# An antibody Fv against the formyl transferase domain-containing protein PurU

The starting design was an antibody Fv that sat against a largely helical face of PurU. Every structure and ranking here came from computed predictions of the interface, not from measurement.

Target sequence: MRILSPNFVWRFPNRIINIHPSLLPAFPGALAYEQAYERGTKIIGVTAHYVTENLDQGPIIFQDSFKVSPDDTLESIKGSGKKLEANTLLRAAKMHLTNKLDVRWRKVHTKSK

Starting design: VH: QVQLVQSGAEVKKPGSSVKVSCKASGGTFSSYIISWVRQAPGQGLEWMGWILPYYDYPNYAQKFQGRVIITADESSNTAYMELNSLKSEDTAVYYCAKDFLGSFTKGSYPDGNGLDIWGQGTMVTVSS VL: DIVLTQTPLSLPVSLGDQASISCRSSQSVLDEDDVILFHWYLQKPGQSPKLLIYKISNRASGVPDRFSGSGSGTDFTLKISRVEAEDLGVYFCSQYIVFESVTFGAGTKLELK

Predicted complex (target, then binder):
């Protein structure tokens, strides 16, 4: 069985949440921060998504981002990204645990109250 | 079997700082949530904050915001709590505890068992 | 901030008695926007606190079935059907807003008459 992601995953009944260090579908797979840095992207982000059989292609739950400053290095971007990953994953997990999410047509929708 | 072992007792003067360590063994340290809780002599429990060690991502109780720094070092499986500008009222036993959300790596479910593993406590005495 | 009010603060008992400890929260666990969990801890003399009951009614590993937790909304109760000497100590209720904060009640000392 193929490893689902190099990042941390959280398991829930019938669901797995993964955090990926890019604004998917941009830069899927390994070294996403490196790829974004090498391309000179001006906004770098993270994606929380449900896991499917296809790497980094499951329904997107939440995304967040930060702007690249002229002083950023790859190391500073990875540091900022790691903090954003933590926040994004916690928010996605909270929405999942409070039943605010509904998966339809390979997309996640926020439920109305 | 997760175990949390804390650094030894400390005696401090007012105005100084203390840094208590909490070394984890067993399980996957980088996926824990580690909380810090203190207990003044004869008093109840007071939550200070938590950290996600993998991300070195802390969250602080409002009362301690600006005085406490919680960090983690994955290479040594150790969390730290530093409390600055100590006062005699900070005399307490300081505990680290694993959060009930369980492991966040390898697919552990965050619906865990509360603060289920506690360190032995570290007595910090601030002379008046 | 959540405020937890425990009653009584001291509960003198004889061995074999039934004991009941109440905890009332200023914020309902039935919140739609946060995952709010409720737990009980026991601290025996000279020891660290230990998880006793998690998520209102689930006994932690090794906790005898004479301990039971109940409640909903804002009102929670811990009962001990037949107090034994090993049950003496201080009981804390706790409420956790997941990924946010932990609150403890002031404690209830269970002690011999």
């Amino acid at each position: 069985m193929r490893i689902l992601s190099p990042n941390f995953v959280w398991r829930f009944p019938n669901r797995i949440i993964n955090i990926h260090p890019s604004l998917l579908p941009a830069f899927p797979g390994a070294l996403a921060y490196e790829q974004a840095y090498e391309r000179g992207t001006k906004i770098i982000g993270v994606t929380a998504h449900y896991v499917t059989e296809n790497l980094d292609q499951g329904p997107i739950i939440f995304q967040d981002s930060f702007k690249v400053s002229p002083d950023d290095t790859l190391e500073s971007i990875k540091g900022s990204g790691k903090k954003l990953e933590a926040n994004t994953l916690l928010r996605a997990a909270k929405m999942h645990l409070t039943n605010k999410l509904d998966v339809r047509w390979r997309k996640v929708h926020t439920k109305s109250k | 079997q997760v175990q949390l072992v804390q650094s030894g007792a400390e005696v401090k003067k007012p105005g100084s700082s203390v840094k208590v360590s909490c070394k984890a063994s067993g399980g996957t340290f980088s996926s824990y949530i580690i909380s810090w809780v203190r207990q003044a002599p004869g008093q109840g429990l007071e939550w200070m904050g938590w950290i996600l060690p993998y991300y070195d991502y802390p969250n602080y109780a409002q009362k301690f915001q600006g005085r406490v720094i919680i960090t983690a070092d994955e290479s040594s499986n150790t969390a730290y709590m530093e409390l600055n500008s100590l006062k005699s009222e900070d005399t307490a036993v300081y505990y680290c505890a694993k959060d009930f959300l369980g492991s966040f790596t390898k697919g552990s479910y965050p619906d865990g068992n509360g603060l289920d593993i506690w360190g032995q406590g570290t007595m910090v005495t601030v002379s008046s | 901030d959540i405020v937890l009010t425990q009653t009584p603060l001291s509960l003198p008992v004889s061995l074999g008695d039934q004991a009941s400890i109440s905890c009332r929260s200023s914020q309902s666990v039935l919140d739609e926007d946060d995952v709010i969990l409720f737990h009980w801890y026991l601290q025996k003399p000279g020891q660290s606190p230990k998880l006793l009951i998690y998520k209102i009614s689930n006994r932690a590993s090794g906790v005898p079935d004479r301990f039971s937790g109940s409640g909903s909304g804002t009102d929670f109760t811990l009962k001990i059907s037949r107090v034994e000497a090993e049950d003496l100590g201080v009981y804390f209720c706790s409420q956790y807003i997941v990924f946010e904060s932990v609150t403890f009640g002031a404690g209830t000392k269970l002690e011999l008459k």

With each chain numbered sequentially, heavy-chain W50, L52 and Y57 gathered around target L90, while heavy-chain Y55 lay against target F8, K82, E85 and A86. Heavy-chain Y109, in the CDR-H3 loop, reached target R11, F12 and P13. Light-chain V35 and F99 added nonpolar contacts, and acidic light-chain residues paired with target K94, K100 and K113.

## Heavy-chain G to Q at position 107; light-chain D to H at 34 and L to Y at 37

This candidate ranked better than the starting design and became the parent sequence. Heavy-chain G107 had only grazed target R11, whereas Q107 formed a backbone hydrogen bond with it and rested against target V9. Light-chain H34 gave up the salt bridge to target K94, and position 37 stayed out of steady contact. The glutamine may have outweighed the lost charge pair, but it was not tested alone.

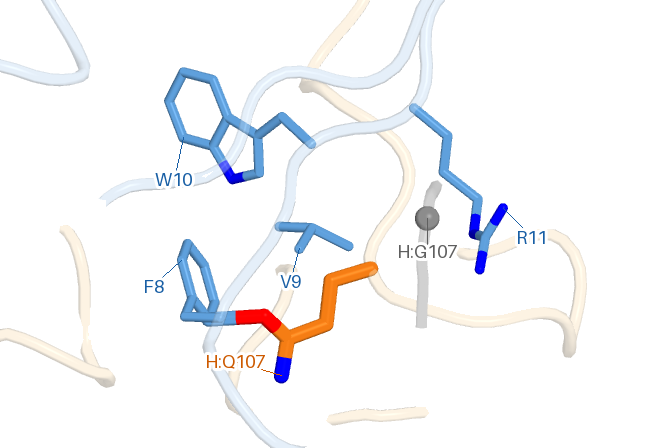
Heavy-chain G to Q at position 107, with the old residue gray, the new orange and target F8, V9, W10 and R11 blue. In every panel, a dashed line is a polar contact in that particular model; the text counts only contacts that most of the models share.

## Heavy-chain Y to H at position 57, S to R at 108 and Y to Q at 109

These mutations ranked worse than the parent sequence. Heavy-chain H57 kept the hydrogen bond to target N87 but no longer reached L90. Heavy-chain Q109 lost the tyrosine's contacts with target W10, F12 and L97, and R108 found no steady partner. Reduced burial of hydrophobic surface was a likely cause.

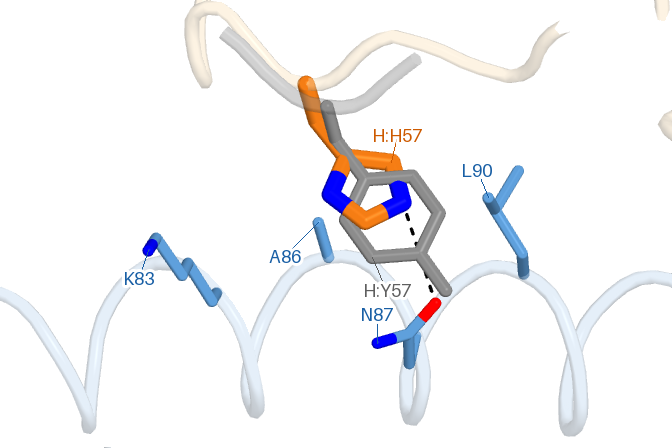
Heavy-chain Y to H at position 57, with target K83, A86, N87 and L90.

## Heavy-chain P to I at position 110

On its own, this mutation ranked better and was carried forward. The proline had leaned on target W10; in a shifted pose, the isoleucine met target A93 and L97. Its branched side chain probably suited this nonpolar helical patch, and removing proline may also have freed the loop's backbone.

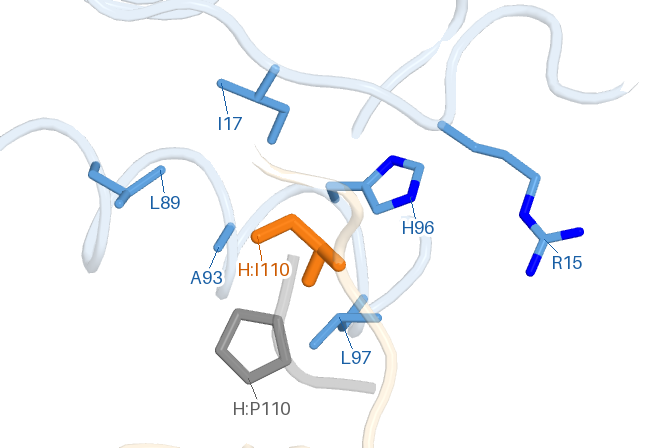
Heavy-chain P to I at position 110, the old binder overlaid on the new pose, with target A93 and L97.

## Heavy-chain L to F at position 101 and Y to F at 109; light-chain H to E at 34

The combination ranked better and replaced the parent sequence. Where heavy-chain Y109 had skimmed target R15 and I16, F109 nestled against target I17, A93 and L97 and formed a backbone hydrogen bond with I17. A ring without a hydroxyl was plausibly easier to bury there. Light-chain E34 restored the salt bridge to target K94 and may also have contributed. Neither residue at heavy-chain position 101 made steady contact.

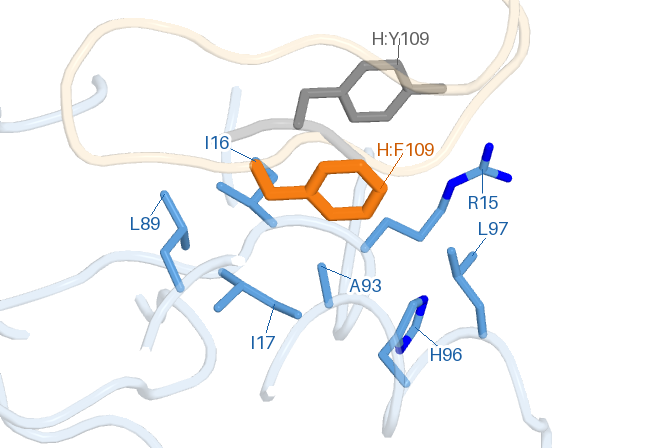
Heavy-chain Y to F at position 109, with target R15, I16, I17, A93 and L97.

## Heavy-chain D to E at position 56, S to L at 103 and N to R at 113

This candidate ranked worse and was dropped. None of the original residues had held the target, and among their replacements only L103 brushed target L89. The cost was probably indirect: the pose moved, backbone hydrogen bonds changed partners, and heavy-chain Y55 lost its hydrogen bond to target E85.

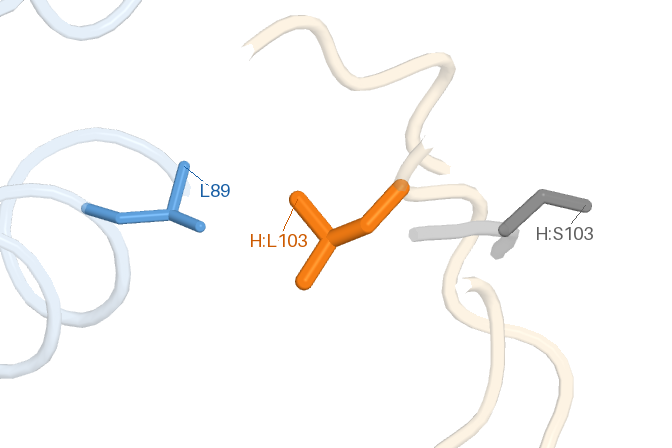
Heavy-chain S to L at position 103, the old binder overlaid on the new pose, with target L89.

## Heavy-chain D to E at positions 56 and 111

The two longer acids ranked worse. Position 56 remained out of contact. Heavy-chain E111 kept hydrogen bonds to target R15 and H96, but lost a further bond to R15 and lay against target L97 instead of those two residues. The shorter aspartate may have fitted more closely.

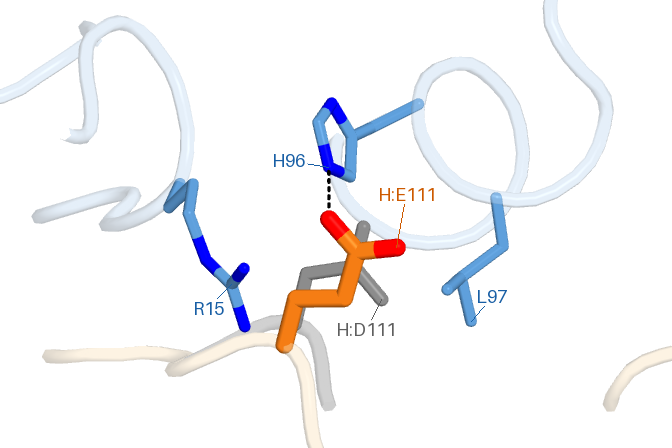
Heavy-chain D to E at position 111, with target R15, H96 and L97.

## Heavy-chain I to L at position 33; light-chain Y to L at 37

Ranking better, this pair became the parent sequence. Heavy-chain position 33 only grazed target L90 either way, and the light-chain reversion removed a faint contact with target L97, so the mutated residues' contacts did not explain the gain. Neighbouring adjustments may have helped, as heavy-chain Y57 reached target K83 and light-chain V98 met target K94 and T98.

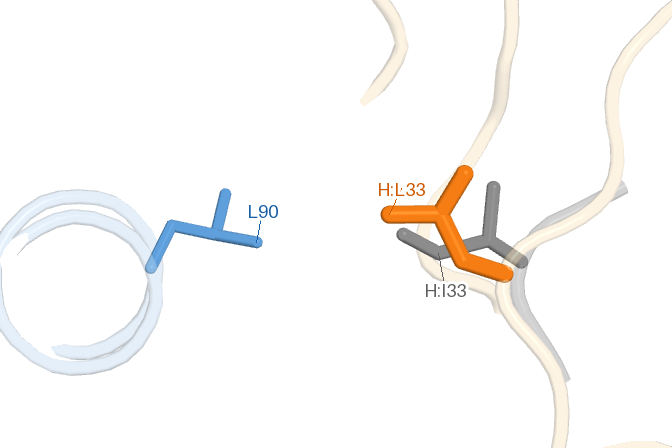
Heavy-chain I to L at position 33, with target L90.

## Heavy-chain Y to S at position 55 and Q to I at 107; light-chain V to W at 98

The result ranked far worse, and the binder could not be placed reliably. In the parent sequence, heavy-chain Y55 and Q107 both hydrogen-bonded to target E85, and light-chain V98 fitted against target K94 and T98. A short serine and a nonpolar isoleucine might have forfeited those bonds, and tryptophan might have crowded the helix, but no dependable structure supported either explanation.

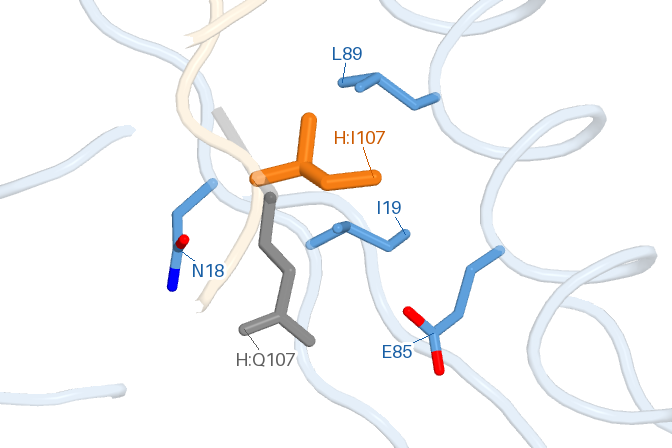
Heavy-chain Q to I at position 107, with target N18, I19, E85 and L89.

## Heavy-chain F to S at position 101 and I to L at 110

This candidate ranked far worse than the parent sequence. Heavy-chain F101 had by now settled on target L97, a contact that serine lost. Heavy-chain I110 had lightly touched target R15, whereas L110 met target F12. The pose shifted and heavy-chain W50 left target L90, suggesting that the loop's hydrophobic residues helped position the whole Fv.

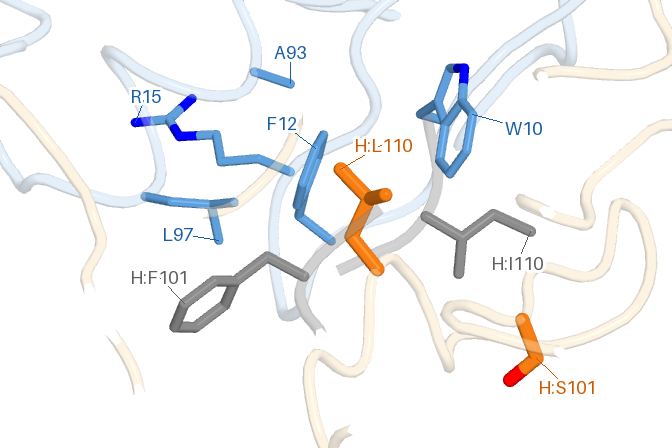
Heavy-chain I to L at position 110 and F to S at 101, with target F12, R15 and L97.

## Heavy-chain Y to F at position 55 and F to K at 109

Together these ranked far worse. In an altered pose, heavy-chain F55 touched more of the target but lacked the hydroxyl that had bonded to target E85. Heavy-chain K109 lost the phenylalanine's hold on target I17, A93 and L97, consistent with the cost of burying a charge in a nonpolar patch.

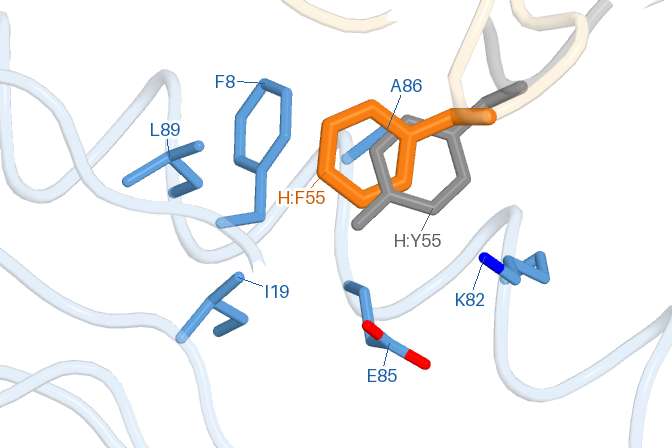
Heavy-chain Y to F at position 55, with target F8, I19, K82, E85, A86 and L89.

## Heavy-chain F to Y at position 101 and D to S at 111

A worse ranking left the parent sequence in place. Heavy-chain Y101 lost the ring's contact with target L97, perhaps because its hydroxyl favored water. Heavy-chain S111 merely skimmed target L97, giving up the aspartate's hydrogen bonds to target R15 and H96.

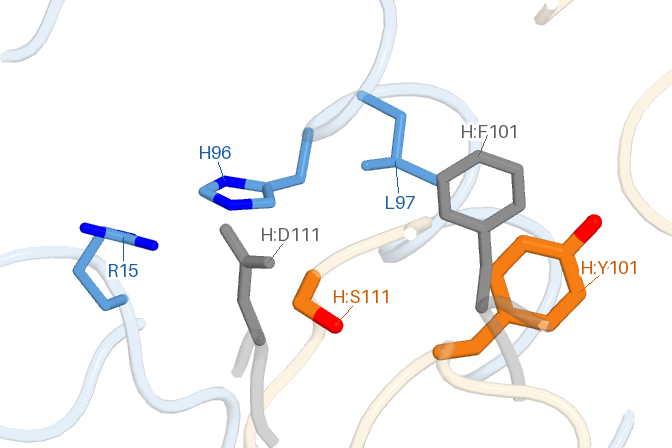
Heavy-chain D to S at position 111 and F to Y at 101, with target R15, H96 and L97.

## Heavy-chain D to E at position 111; light-chain V to I at 35

These conservative mutations ranked far worse. Heavy-chain E111 retained the contacts with target R15 and H96. Light-chain I35 kept target T98 but lost K94, and light-chain V98 lost both. Extra bulk may have disturbed the light chain's fit, although the contacts hardly explained so large a fall.

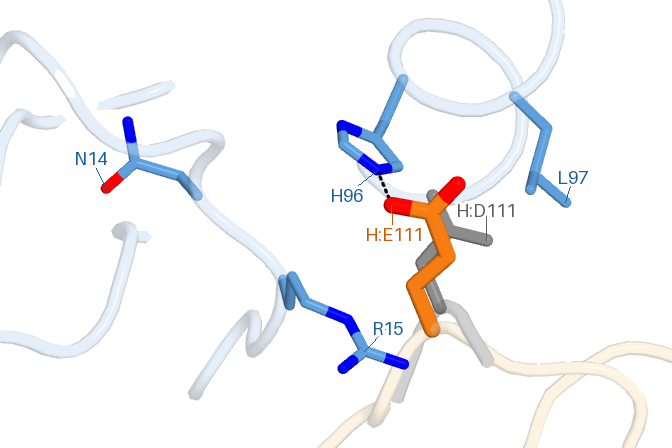
Heavy-chain D to E at position 111, with target N14, R15, H96 and L97.

## Heavy-chain S to A at position 108, F to M at 109 and D to T at 111

The candidate ranked worse. As the pose changed, heavy-chain A108 exchanged the serine's hydrogen bond to target N18 for a backbone bond with target I17. Heavy-chain M109 left the phenylalanine's site for target F8, F12 and I16, and T111 let go of target R15 and H96. The new contacts apparently did not repay those losses.

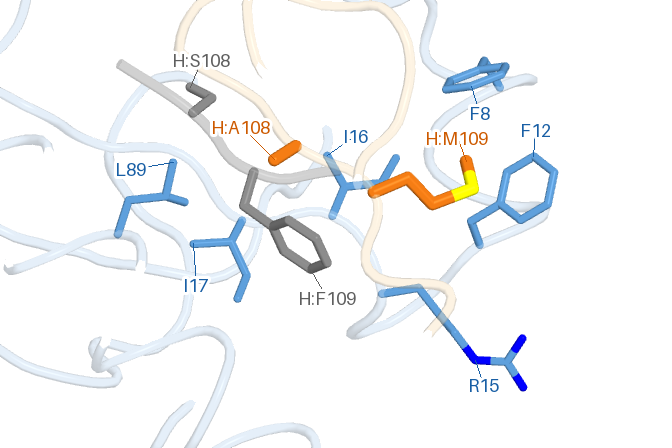
Heavy-chain F to M at position 109 and S to A at 108, the old binder overlaid on the new pose, with target F8, F12, I16 and I17.

## Heavy-chain W to R at position 50 and F to L at 104; light-chain F to I at 99

With these rings removed, the design ranked far worse. Heavy-chain R50 lost target L90, and heavy-chain L104 left target L89 and L90 to graze R2. Light-chain I99 kept target L90 but no longer spanned A93, K94 and L97. Broad aromatic side chains seemed better able to cover this helix.

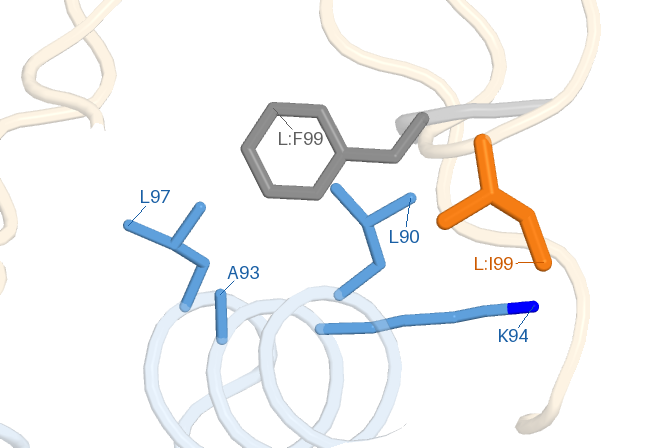
Light-chain F to I at position 99, with target L90, A93, K94 and L97.

## Heavy-chain F to L at position 101, Q to E at 107 and D to L at 111

This set ranked far worse and was discarded. The pose shifted, with position 101 moving from target L97 to L89. Heavy-chain E107 kept its backbone bond to target I19 but lost the bond to target E85, plausibly through charge repulsion. Heavy-chain L111 traded the aspartate's hydrogen bonds for packing against target I17, A93 and H96.

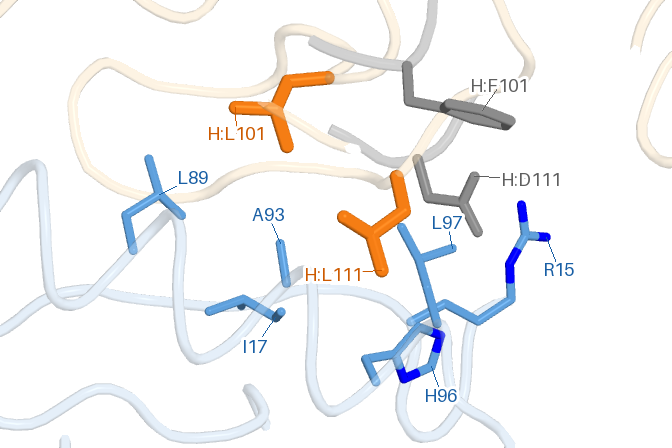
Heavy-chain D to L at position 111 and F to L at 101, the old binder overlaid on the new pose, with target I17, L89, A93 and H96.

## The final design and what the predictions favored

The best candidate was the one that introduced heavy-chain L33 and restored light-chain L37. It also carried heavy-chain F101, Q107, F109 and I110 and light-chain E34, and ranked far better than the start, with a confidently predicted interface.

Final design: VH: QVQLVQSGAEVKKPGSSVKVSCKASGGTFSSYLISWVRQAPGQGLEWMGWILPYYDYPNYAQKFQGRVIITADESSNTAYMELNSLKSEDTAVYYCAKDFFGSFTKQSFIDGNGLDIWGQGTMVTVSS VL: DIVLTQTPLSLPVSLGDQASISCRSSQSVLDEDEVILFHWYLQKPGQSPKLLIYKISNRASGVPDRFSGSGSGTDFTLKISRVEAEDLGVYFCSQYIVFESVTFGAGTKLELK

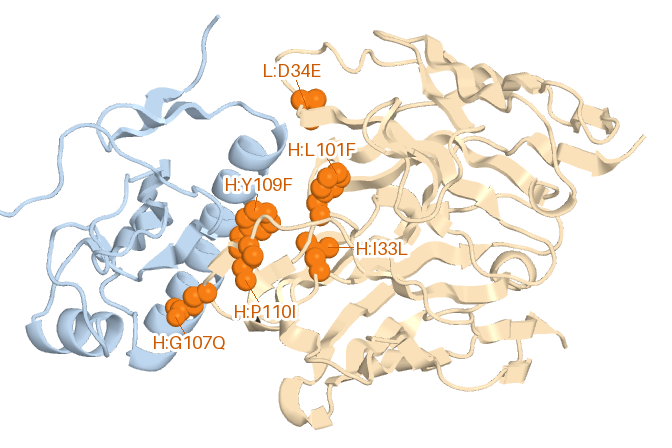
The final complex, with the target pale blue, the binder pale orange and side chains that differ from the start as orange spheres.

The predictions favored aromatic cover for target L89, L90, A93 and L97, supplied by heavy-chain W50, Y57, F101, F104 and F109 and light-chain F99. Alongside, heavy-chain Q107, F109 and D111 paired their backbones with target I19, I17 and R15, much like an added strand.

The preferred polar groups were specific: tyrosine and glutamine at heavy-chain positions 55 and 107 donated hydrogen bonds to target E85, and aspartate at 111 met target H96. Around target K94, compact light-chain V35 and V98 provided packing and light-chain E100 an opposing charge.

The predictions argued against removing the contacting rings, placing a charge at heavy-chain position 50, 107 or 109, or replacing heavy-chain D111, even with glutamate. Each of those mutations came with others, so their individual costs remained inferences.